A nanobody against the V-type domain of human SLAMF6

The binder covers a surface of strands and adjoining loops on the Ig-like V-type domain of human SLAM family member 6, where aromatic and aliphatic side chains lie beside exposed backbone. It is a 121-residue nanobody that uses all three CDRs and part of its framework. Every structure and binding effect here is computed, not measured.

Target sequence: GESVTLPLEFPAGEKVNFITWLFNETSLAFIVPHETKSPEIHVTNPKQGKRLNFTQSYSLQLSNLKMEDTGSYRAQISTKTSAKLS

Starting binder: EVQLVESGGGLVQPGGSLTLSCAASGFTFSDKTMAWYRQAPGKKRELVAGIRSDGITHYMDSVKGRFTISRDNAKNSVYLQMNSLRAEDTAVYYCARLGSGYRAEEYYYHWGQGTLVTVSS

Co-folded model of the target and the binder:
């Protein structure tokens, strides 16, 4: 029943094309940020996806925590020149 | 009302090539980011590649350099060109449309029915 927020830091000075959140090295969410309109988001697992939300900085929020949520969480940030693991 | 129909799957030998297609309807295709996912037997579904409405592409490391995602907005279609196929590429491949918004109720979990790709000798 608990909730957690997993933070994400944006790289300074670079336009971010994609953000991928991983759960146990497998895709959890695929995000396309936009400067002037709502981001585009797709969540891989619809069961877990009903409990996912994202902040305006694309930090991951997971509500109603369950035992199956135990694992490693990572974010990958893709720019035109590089990808960065957060 | 949103429909995504994958096609182009089949049996192919290692090192071979295959092109997957996804026909989309029920939404303004040219404004949306599209993605391909796959699910191998006994494994969790995973992201393969994505393409933004402006044409910028993203590939997961496992397929980078071998797969190419493309789109044809006039045909409301997205494609995945798969080259240098390996046994580990065997999976059901799914087309997906990204949703708009920050909250769970604004996410779209739209998937097609999938198309099976088998890479085997």
């Amino acid at each position: 029943g608990e909730s957690v927020t997993l933070p994400l830091e944006f790289p300074a000075g670079e336009k971010v094309n994609f953000i991928t959140w991983l759960f146990n090295e497998t895709s959890l969410a695929f995000i396309v940020p936009h400067e002037t309109k709502s981001p585009e988001i797709h969540v891989t697992n619809p069961k877990q996806g009903k409990r996912l939300n994202f902040t305006q900085s694309y930090s991951l929020q997971l509500s109603n925590l369950k035992m199956e949520d135990t694992g490693s969480y990572r974010a990958q940030i893709s720019t035109k020149t590089s990808a960065k693991l957060s | 009302e949103v429909q995504l129909v994958e096609s182009g799957g089949g049996l192919v030998q290692p090192g071979g090539s295959l092109t997957l297609s996804c026909a989309a309807s029920g939404f303004t295709f040219s404004d949306k980011t599209m993605a391909w996912y796959r699910q191998a037997p006994g494994k969790k579904r995973e992201l393969v590649a994505g393409i933004r409405s402006d044409g910028i592409t993203h590939y997961m490391d496992s397929v980078k350099g071998r797969f190419t995602i493309s789109r044809d907005n006039a045909k409301n279609s997205v494609y995945l060109q798969m080259n240098s196929l390996r046994a580990e590429d065997t999976a059901v491949y799914y087309c997906a449309r990204l949703g708009s918004g920050y909250r769970a109720e604004e996410y779209y979990y739209h998937w097609g029915q999938g198309t099976l790709v088998t890479v085997s000798s």

Numbering runs sequentially along each chain, not by an antibody scheme. Initially, CDR1 and CDR2 cover target F18, F30 and V32, framework residues meet target H42 and T44, and CDR3 pairs with the backbone of target P39 and I41. Each variant is made from the incumbent, the best design so far, and compared with it.

A104G removes a CDR3 methyl group that rests against target K50. The model says the interface stays about as strong, so the incumbent stands. Glycine only grazes target G49, L52 and N53, while binder Y108 gains hydrogen bonds to the backbone of target P46 and K50, possibly offsetting the lost packing.

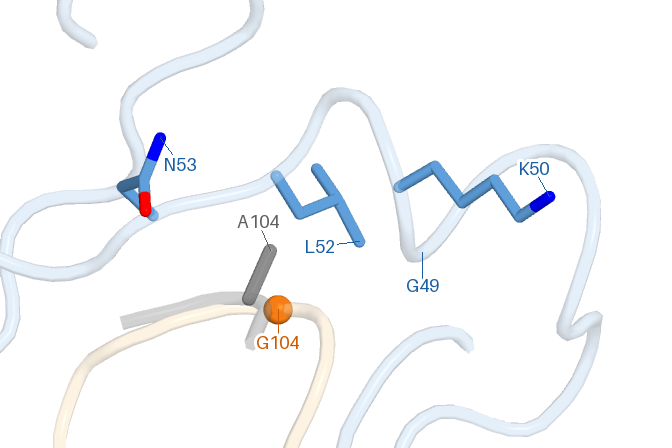
A104G beside target G49, K50, L52 and N53, with the old side chain gray, the new one orange and target residues blue. In every panel, a dashed line is a polar contact in that particular model; the text goes by what most predictions agree on, which may be fewer bonds.

K32R replaces a CDR1 lysine that scarcely reaches target E40. Given this mutation, the binder is predicted to bind much as before, and it is set aside. Arginine forms a salt bridge with target E40, but that brings no evident advantage in this background.

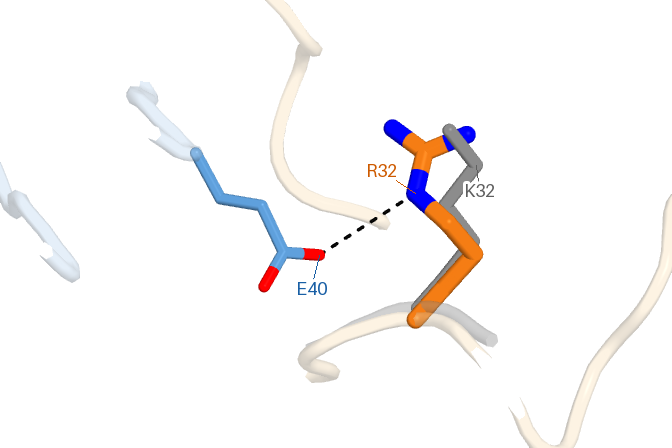
K32R with target E40.

G99S and S100R arrive together in CDR3, where G99 pairs with the backbone of target I41 and S100 brushes target P39 and E40. Against the target, this variant shows a predicted gain in affinity and becomes the incumbent. S99 keeps the pairing and adds a hydrogen bond to the same backbone. R100 lies along target H34, K37 and E40 and bonds to the backbone of target S38, despite the positive charge on K37. Either mutation, or both, could be responsible.

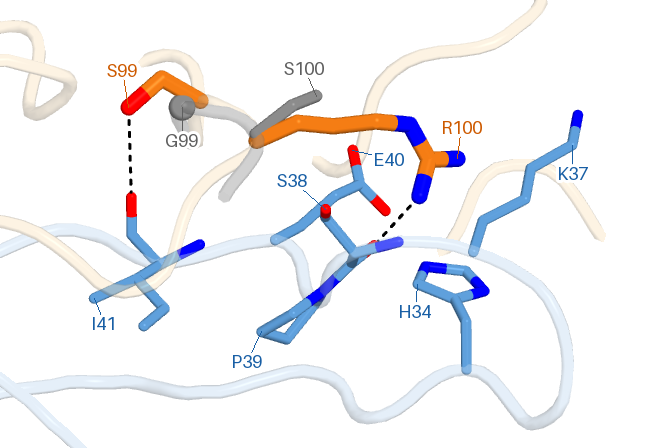
G99S and S100R with target H34, K37, S38, P39, E40 and I41.

K32R is modeled in this new background, where the lysine still makes little contact with target E40. It appears to impair predicted binding and is dropped. Both R32 and binder R100 form salt bridges with E40, while packing on target H42, K50 and F54 is lost. Those losses may outweigh the added attraction.

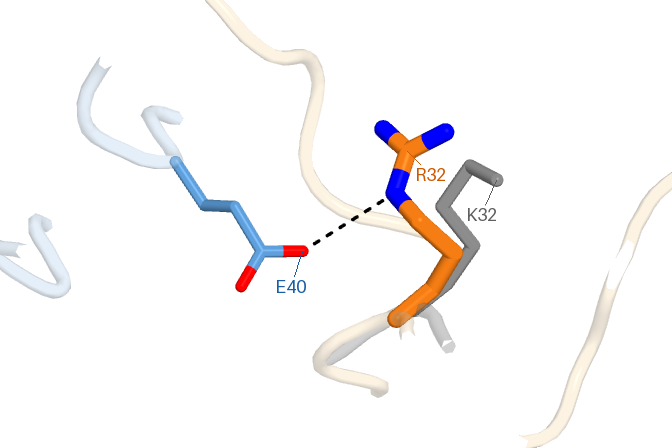
K32R beside target E40.

S99I puts a branched hydrocarbon in place of the serine bonded to the backbone of target I41. The model says this probably weakens the interface, so serine stays. Backbone pairing survives, but the additional hydrogen bond goes, as does binder Y102's contact with target F54. A bulky side chain may fit this stretch poorly.

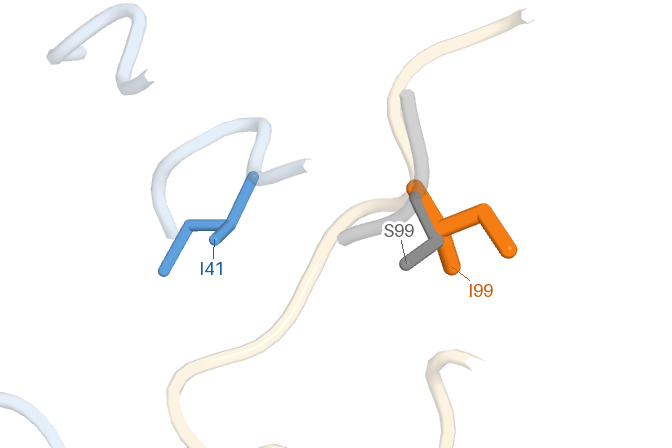
S99I with target I41.

H58L changes a CDR2 histidine lying against target F18 and F30. With leucine, the binder is expected to bind about equally well, and the incumbent remains. Leucine covers the same rings, which suggests that packing matters more here than histidine's polarity.

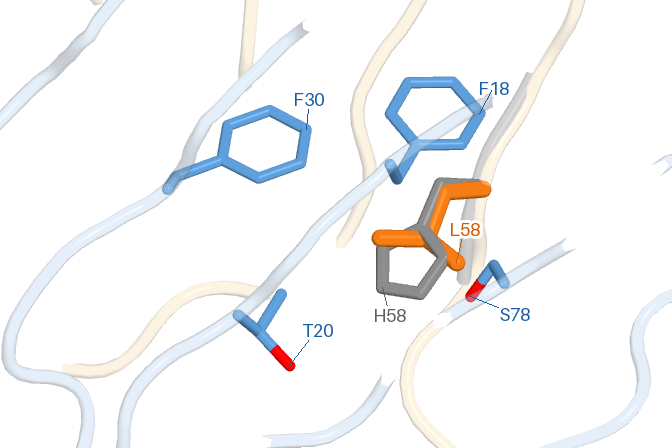
H58L with target F18, T20, F30 and S78.

S99L again replaces the CDR3 serine that bonds to target I41. The computed result is a probable loss in affinity, and the mutation is not kept. Like isoleucine, leucine retains only the backbone pairing, and binder Y102 leaves target F54. Binder Y107 also loses target L52. Both substitutions suggest that hydrophobic bulk at 99 disturbs the loop.

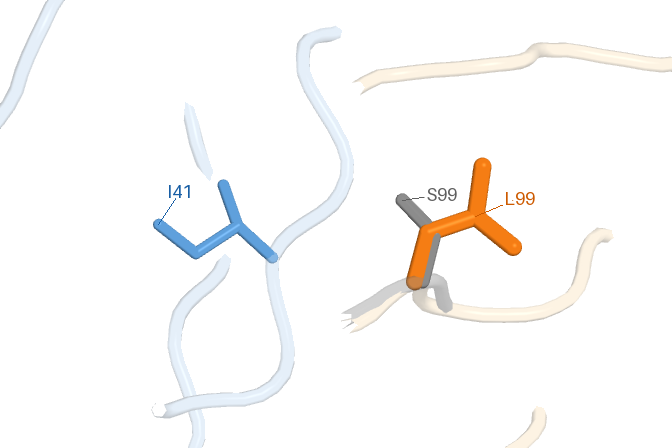
S99L with target I41.

Y108H exchanges a CDR3 tyrosine that only skims target H42. As modeled, it appears to enhance binding, and it joins G99S and S100R in the incumbent. Histidine is just as marginal a neighbor of H42. Binder R100 gains packing against target S38, but the contacts do not clearly explain the improvement.

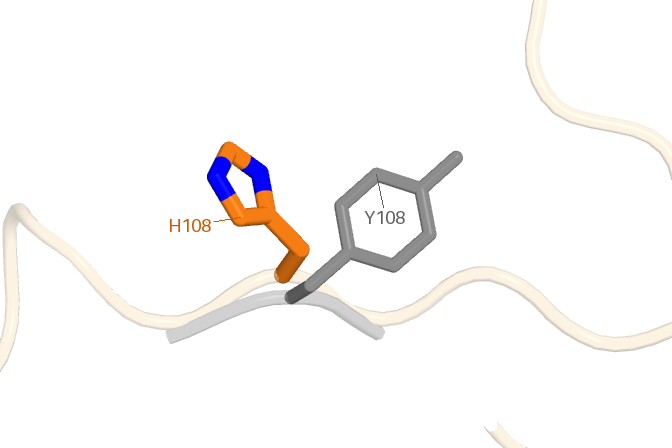
Y108H, with no target residue near enough to be drawn.

R103Y replaces a CDR3 arginine that lies against target N53 and hydrogen-bonds to it. The model says interface strength is essentially unchanged, and arginine stays. Tyrosine keeps the packing without the bond, so that bond seems dispensable.

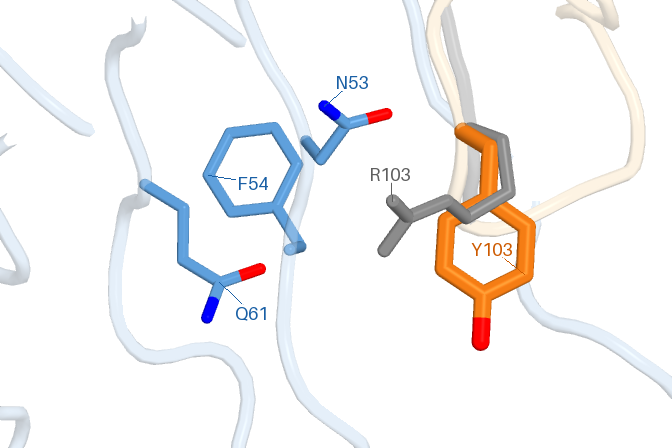
R103Y with target N53, F54 and Q61.

A104N alters the alanine that touches target K50 and, in this incumbent, bonds through its backbone to target N53. Given asparagine, the binder is predicted to bind no differently, so alanine remains. The amide adds hydrogen bonds to target N53 and the backbone of target K50 and L52. These may only repay the cost of taking polar groups out of water.

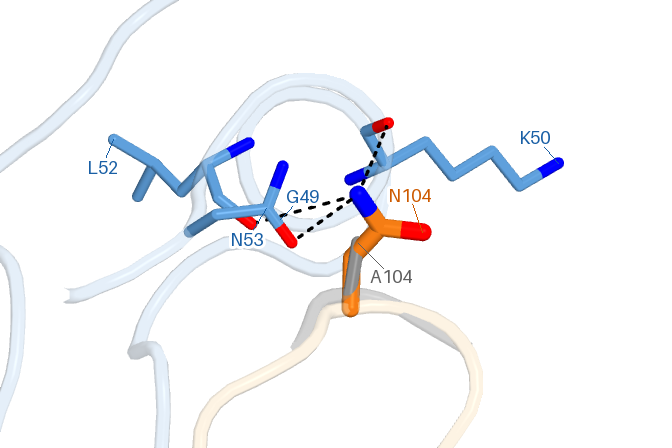
A104N with target G49, K50, L52 and N53.

R100S restores the original serine, removing an arginine that contacts target K37 and bonds to the backbone of target S38. The variant shows no appreciable change in computed affinity and is not adopted. Serine makes only glancing contact with target S38, P39 and E40. Arginine thus seems unnecessary in this background, which hints that G99S mattered more in the earlier pair.

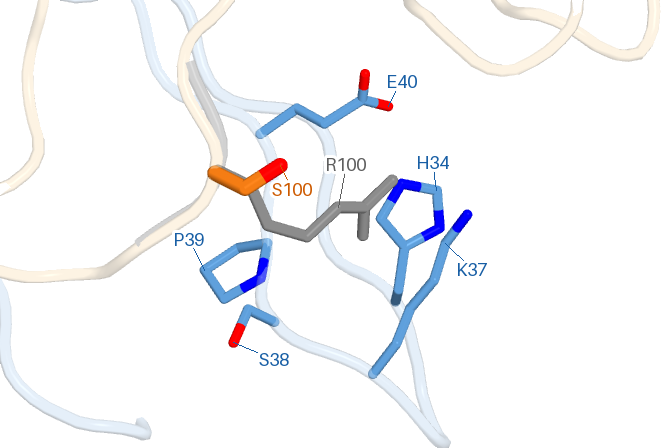
R100S with target H34, K37, S38, P39 and E40.

I56E introduces a charge in CDR2, where isoleucine sits against target N17 and F18. In the model it appears to leave binding unaffected, and the incumbent holds. Glutamate loses N17 but still touches F18, perhaps through its methylene groups while its charge stays solvated.

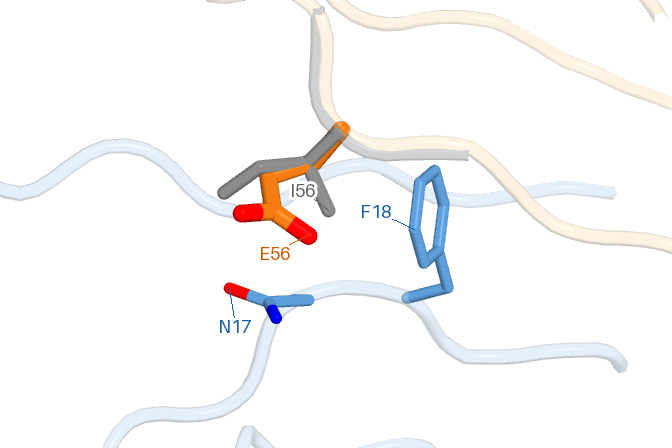
I56E with target N17 and F18.

R103G removes the CDR3 side chain that packs and hydrogen-bonds at target N53. The model says this weakens the interface, and it is discarded. Glycine hardly reaches target L52 and N53. Since tyrosine is tolerated, the likely cause is lost packing or a floppier loop rather than lost charge.

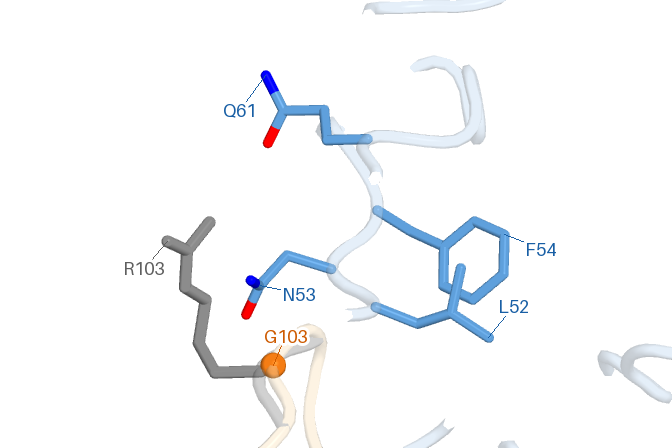
R103G with target L52, N53, F54 and Q61.

K32R now enters the incumbent carrying Y108H, again replacing a lysine at the fringe of target E40. With it, the binder is predicted to bind slightly better, and the mutation is kept. The salt bridge to E40 forms, and binder Y109 gains contact with target H42. The same bridge also accompanies the neutral and unfavorable results, so its value probably depends on how the rest of the interface settles.

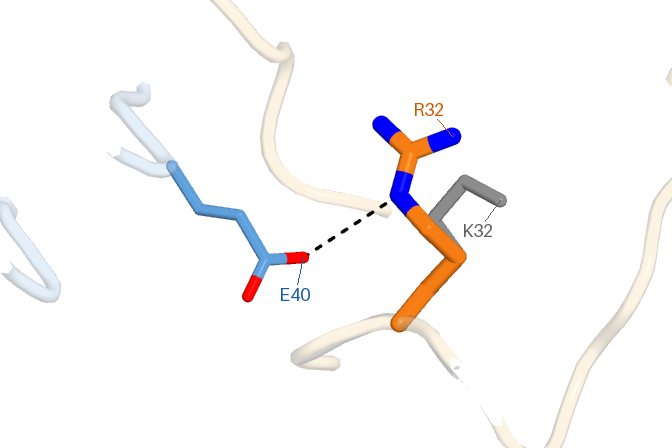
K32R next to target E40.

The best design overall carries K32R, G99S, S100R and Y108H. It is predicted to bind far better than the start, with moderate confidence in the modeled interface.

Final binder: EVQLVESGGGLVQPGGSLTLSCAASGFTFSDRTMAWYRQAPGKKRELVAGIRSDGITHYMDSVKGRFTISRDNAKNSVYLQMNSLRAEDTAVYYCARLSRGYRAEEYHYHWGQGTLVTVSS

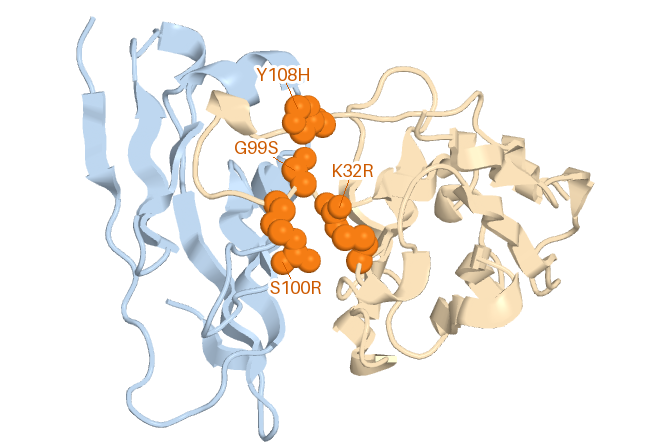
The whole final complex, with the target pale blue, the binder pale orange and side chains that differ from the start as orange spheres.

The predictions favor a binder whose CDR3 follows the target backbone, with positions 99, 101 and 102 pairing with target I41, P39 and F54. Around that pairing, binder L98, Y102, Y107 and Y109 supply hydrophobic and aromatic packing, while binder T33 and R52 hydrogen-bond to target E40 and N17, respectively. Framework Y37 and W111 cover target H42. These supporting side chains are never varied, so their importance is inferred from contacts alone.

Among the tested binder positions, the predictions favor small, polar serine at 99, a side chain large enough to lie against target N53 at 103, and histidine at 108 for reasons that remain unclear. Arginine at 32 helps slightly, and only in the background containing H108. Positions 56, 58, 100 and 104 tolerate the alternatives tried. The predictions argue against glycine at 103, probably against bulky hydrophobic residues at 99, and against assuming that an added hydrogen bond or salt bridge means tighter binding.